The target is a DUF3299 domain-containing protein from Bacteroidota.

Target sequence: MKQRALLFFTFLSTLGFAQERLTWNTFERLVFEEVYEPTTASWVQVPVWSDELRKWNGKRVKITGYVIALDAVSETYALSAFPFSSCFFCGAAGPESVLELDLKSSKVYLTDDVITFTGLLQLNEDPLKFPLTLKEASE

Starting nanobody, numbered sequentially along the chain: EVQLVESGGGLVQPGGSLRLSCAASGGTSRLNIWGWFRQAPGKEREFVAAIIVNTGPTAYADSVKGRFTISADNSKNTAYLQMNSLKPEDTAVYYCAKPRTVAETDWGQGTLVTVSS

All structures and outcomes are computed rather than measured, with each effect inferred by comparing predicted interfaces.

## Mutant 1

Ala50→Ser in CDR2 likely gives a poorer binder than the reference, meaning the best design so far. Ala50 lies at the edge of contact with target Phe84 and Cys90, and the mutant cannot be placed reliably. A hydroxyl may be unwelcome in these nonpolar surroundings.

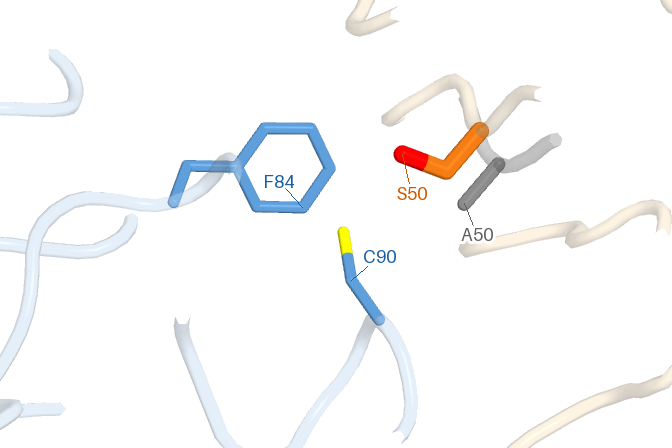
Ala50→Ser near Phe84 and Cys90, with the old side chain gray, the new one orange and target residues blue. The close-ups each come from a single predicted structure, whose polar contacts are dashed; the description keeps to bonds found in a majority of the models.

## Mutant 2

With Glu104→Tyr in CDR3, the predicted hold on the target is firmer. Glutamate rests against target Val44, whereas tyrosine lies against target Phe89 and hydrogen-bonds to its backbone. A ring bearing a hydroxyl plausibly suits a site offering both aromatic surface and a polar backbone. Binder Arg100 also gains contact with target Thr40, while binder Ile33 leaves target Leu70. This mutant becomes the reference.

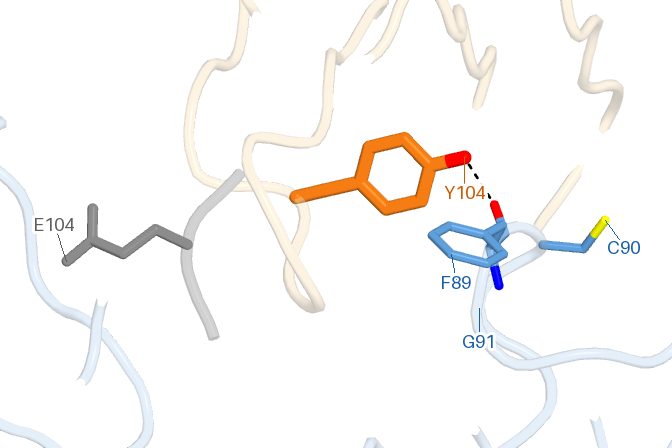
Glu104→Tyr beside target Phe89, Cys90 and Gly91, with the old binder laid onto the new pose.

## Mutant 3

For Thr58→Asp in CDR2, modelled binding holds steady. Both residues only graze target Phe84, which may explain why the charge is tolerated. Contacts elsewhere are both gained and lost, and the reference is unchanged.

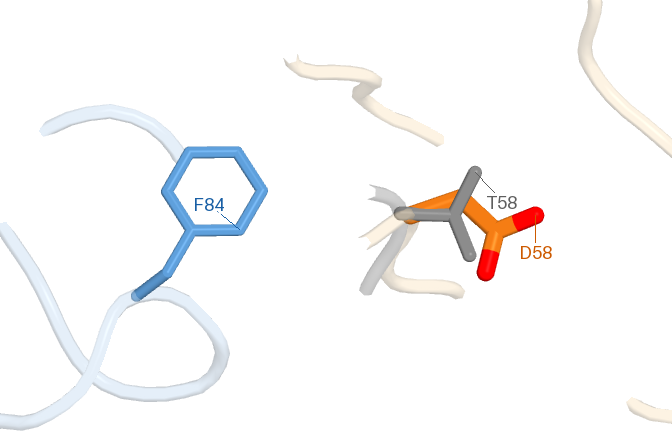
Thr58→Asp near target Phe84.

## Mutant 4

Following Arg100→Gly in CDR3, predicted affinity increases. The contact with target Thr40 disappears, and glycine merely brushes target Phe88. Neighboring binder Thr101, however, gains hydrogen bonds to the backbone of target Pro127 and Lys129, suggesting that a small, flexible residue lets the loop settle differently. Binder Leu31 moves from target Leu70 to Phe89, and binder Val102 loses target Phe88 and Phe130. The mutation is carried forward.

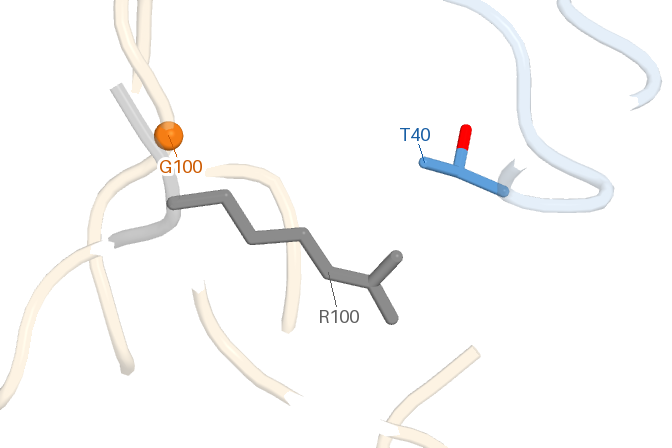
Arg100→Gly with target Thr40.

## Mutant 5

The computed effect of Ala59→Glu in CDR2 is negative. Glutamate keeps alanine's contacts with target Phe84 and Ser85 and adds Cys90, but binder Thr101 loses target Leu128. Placing a carboxylate against this largely nonpolar patch may cost more than the added contact returns.

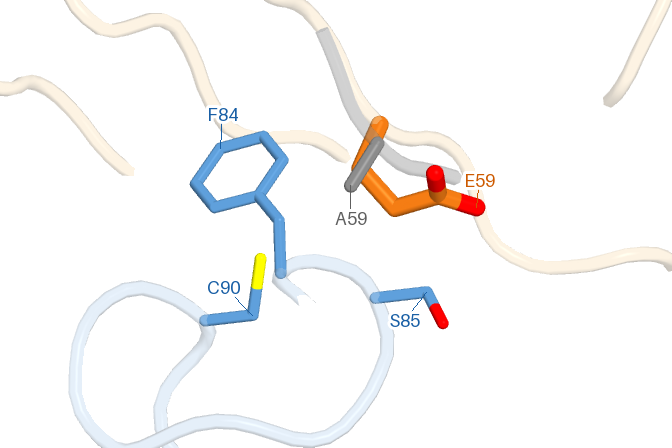
Ala59→Glu beside target Phe84, Ser85 and Cys90.

## Mutant 6

With Ile52→Lys in CDR2, the nanobody is expected to bind far more loosely. Isoleucine sits against target Leu70 and Phe84, while the mutant has no dependable binding arrangement. Burying a charge between these hydrophobic side chains is probably costly.

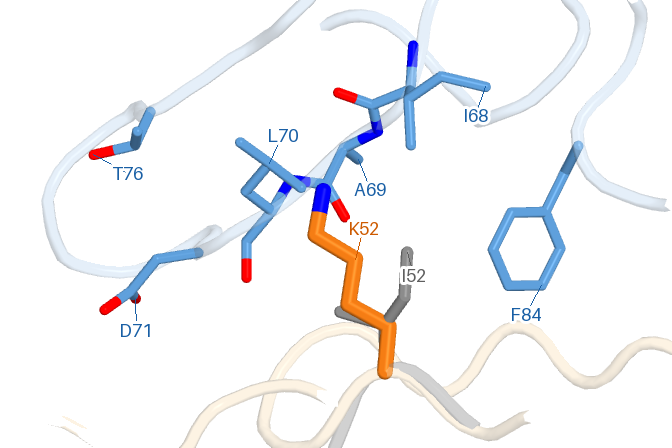
Ile52→Lys laid onto the earlier design's pose, near target Ile68, Ala69, Leu70, Asp71, Thr76 and Phe84.

## Mutant 7

Ala103→Val in CDR3 likely gives a much poorer binder. Alanine only skims target Gln45 and Phe88, whereas valine presses against Gln45 and Pro95. Binder Pro99 gains contact with target Phe89, but binder Thr101 loses its hydrogen bond to target Pro127. The branched side chain may push the loop out of position.

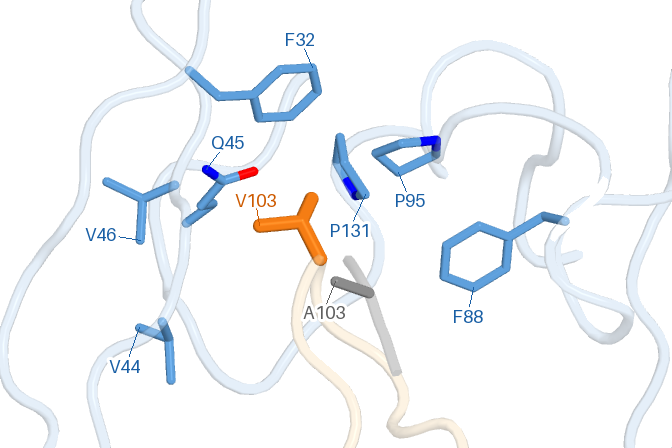
Ala103→Val among target residues including Gln45, Phe88 and Pro95.

## Mutant 8

Judged against the reference, Tyr104→Trp loosens the modelled hold on the target. Tryptophan still meets target Phe89 but loses tyrosine's hydrogen bond to that residue's backbone and its contact with target Gly91. Aromatic bulk alone therefore seems insufficient in this CDR3 position.

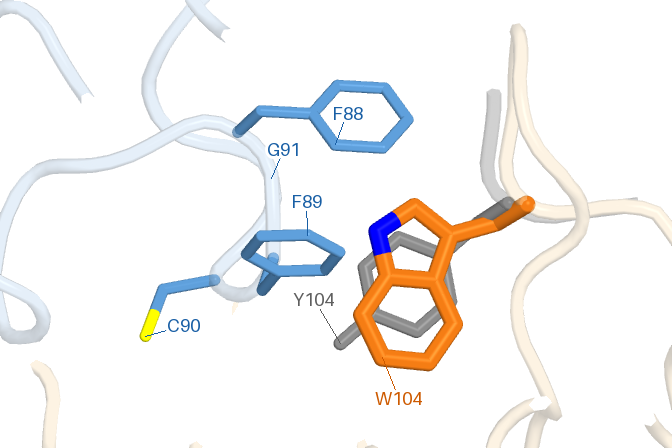
Tyr104→Trp beside target Phe88, Phe89, Cys90 and Gly91.

## Mutant 9

For Ile52→Leu, predicted binding deteriorates. Leucine preserves the contacts with target Leu70 and Phe84 and adds Ile68, so the contacts do not explain the decline. Taken with the lysine result, this suggests that isoleucine's shape matters as well as its hydrophobicity.

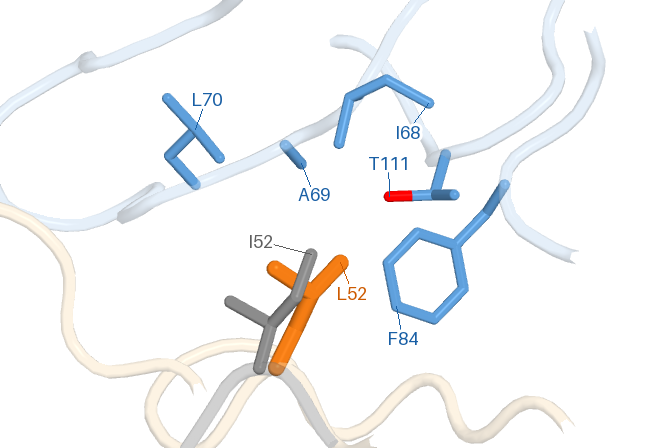
Ile52→Leu among target Ile68, Ala69, Leu70, Phe84 and Thr111.

## Mutant 10

After Thr55→Trp in CDR2, computed affinity falls sharply. Threonine hydrogen-bonds to the backbone of target Ala69 and nestles against Ala69, Asp71 and Ala72. The mutant's placement is uncertain, plausibly because the indole is too large for this niche and cannot reproduce the hydroxyl's bond.

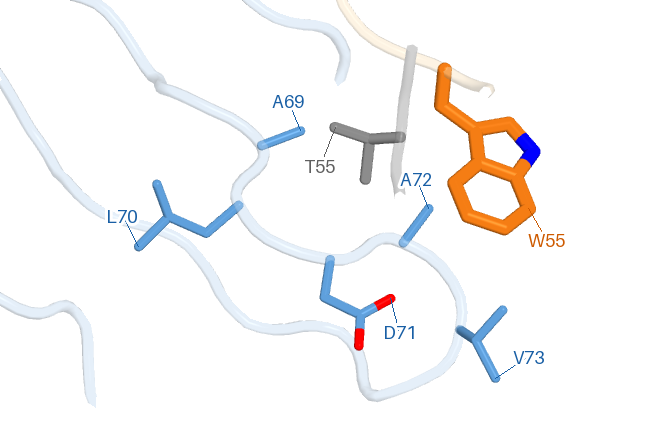
Thr55→Trp beside target Ala69, Leu70, Asp71, Ala72 and Val73.

## Mutant 11

The predicted effect of Thr101→Ser in CDR3 is negative. Threonine touches target Leu128, Lys129 and Phe130 and hydrogen-bonds to the backbone of Pro127 and Lys129. Serine loses the Leu128 contact and both bonds despite keeping a hydroxyl, so the methyl group may help seat the residue.

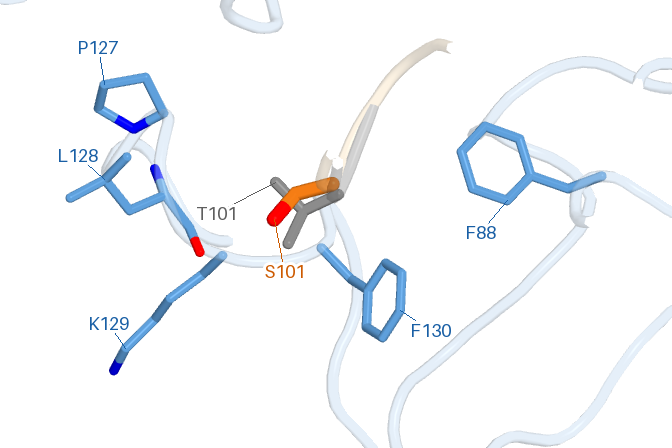
Thr101→Ser beside target Phe88 and the loop from Pro127 to Phe130.

## Mutant 12

With Trp34→Phe in CDR1, the nanobody is expected to bind more tightly. Neither residue makes lasting contact with the target, but binder Leu31 gains contact with target Phe130. The benefit is presumably indirect, with the smaller ring perhaps adjusting how CDR1 sits. This mutant becomes the reference.

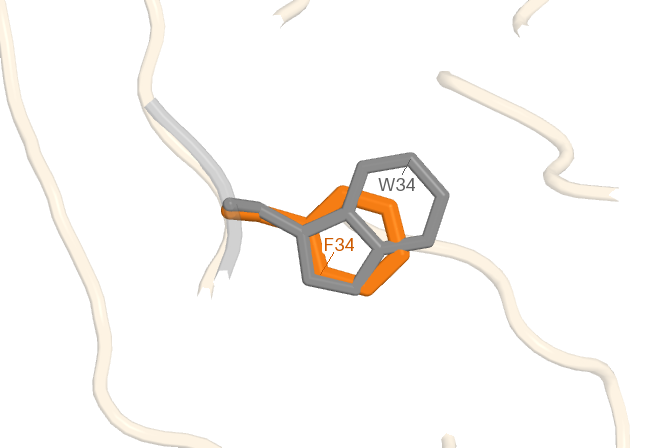
Trp34→Phe, with no target residue close enough to be drawn.

## Mutant 13

Thr101→Ser, now in the Phe34 background, again likely gives a poorer binder. This time serine retains both hydrogen bonds to the target backbone, yet it still loses target Leu128. That contact is the loss common to both serine mutants, pointing to a role for threonine's methyl group.

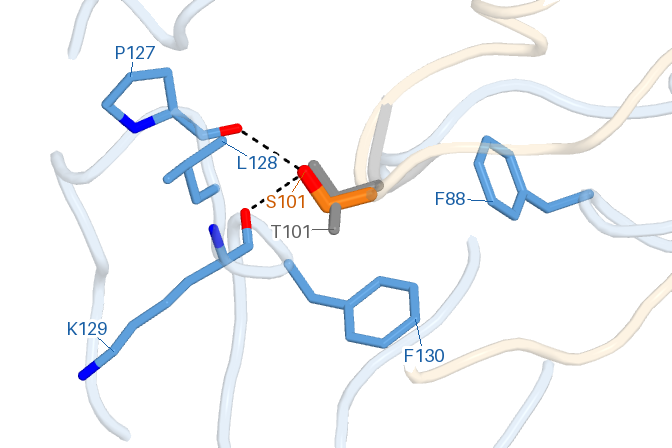
Thr101→Ser in the Phe34 background, beside target Phe88 and Pro127 to Phe130.

## Mutant 14

With Thr101→Pro, the predicted hold is neither firmer nor looser. Proline gives up both hydrogen bonds but keeps the contacts with target Leu128, Lys129 and Phe130, while binder Tyr104 loses target Gly91. Alongside the serine results, this suggests that nonpolar contact matters more here than hydrogen bonding. The reference keeps threonine.

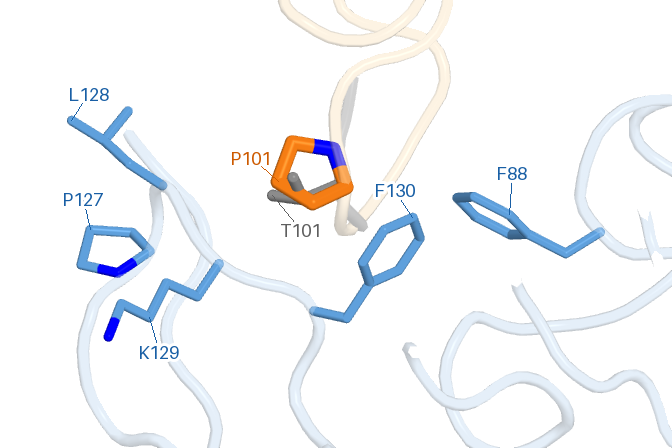
Thr101→Pro beside target Phe88 and Pro127 to Phe130.

## Mutant 15

For Pro99→Met in CDR3, modelled binding deteriorates. Proline only grazes target Phe89, whereas methionine lies against both Phe88 and Phe89. The added contacts do not account for the decline, which may instead reflect the loss of proline's restraint on the loop.

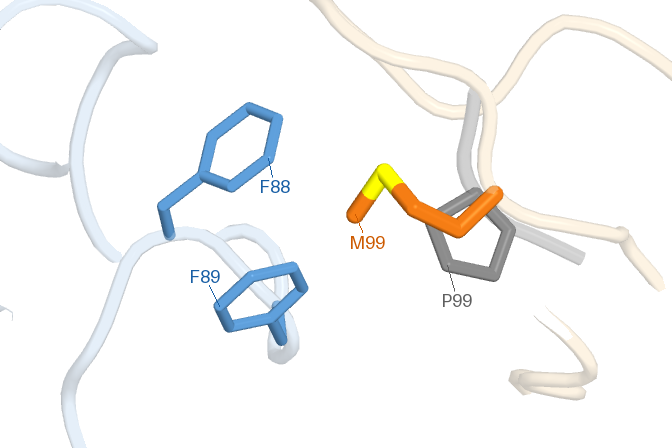
Pro99→Met beside target Phe88 and Phe89.

## Final design

The best design carries Trp34→Phe/Arg100→Gly/Glu104→Tyr. It is predicted to bind far better than the starting nanobody, and its interface is modelled with confidence.

Final sequence: EVQLVESGGGLVQPGGSLRLSCAASGGTSRLNIFGWFRQAPGKEREFVAAIIVNTGPTAYADSVKGRFTISADNSKNTAYLQMNSLKPEDTAVYYCAKPGTVAYTDWGQGTLVTVSS

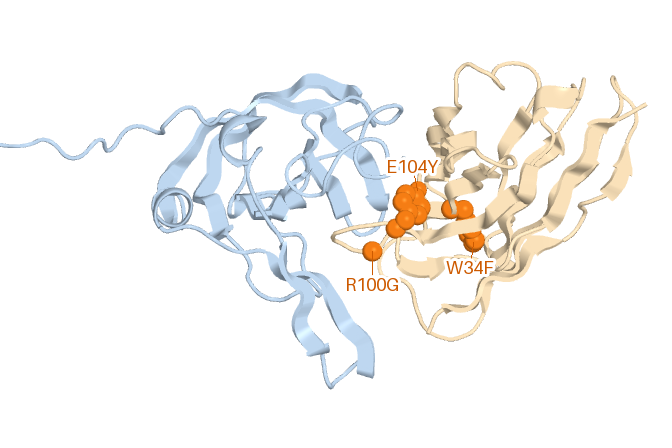
The final complex, with the target pale blue, the binder pale orange and side chains that differ from the start as orange spheres.

## What the predictions favor

The predictions favor close-fitting, mostly nonpolar side chains, supported by hydrogen bonds to the target backbone. In CDR3, Tyr104 supplies a ring and a hydrogen bond at target Phe89. Position 101 appears to need contact with target Leu128, which threonine and proline both provide, while binder Val102 meets target Phe32, Gln45, Pro95 and Pro131. Around them, the loop fares best with a rigid Pro99, a flexible Gly100 and a small Ala103.

In CDR2, isoleucine is preferred at 52 against target Leu70 and Phe84, a small hydroxyl-bearing residue at 55 beside target Ala69, and alanine at 50 and 59. Binder Phe34 seems to help indirectly. Other contacts, not tested by mutation, include binder Leu31, Ile33 and Phe47 against target Phe130, Phe89 and Cys90, respectively, and a salt bridge from binder Arg30 to target Glu100.

The predictions disfavor polar or charged substitutions near target Phe84 at binder positions 50, 52 and 59, although peripheral position 58 tolerates aspartate. They also disfavor extra bulk at 55, 99 and 103, tryptophan at 104 and serine at 101. Added contacts alone are a poor guide, since several mutants that touch more of the target are predicted to bind less well.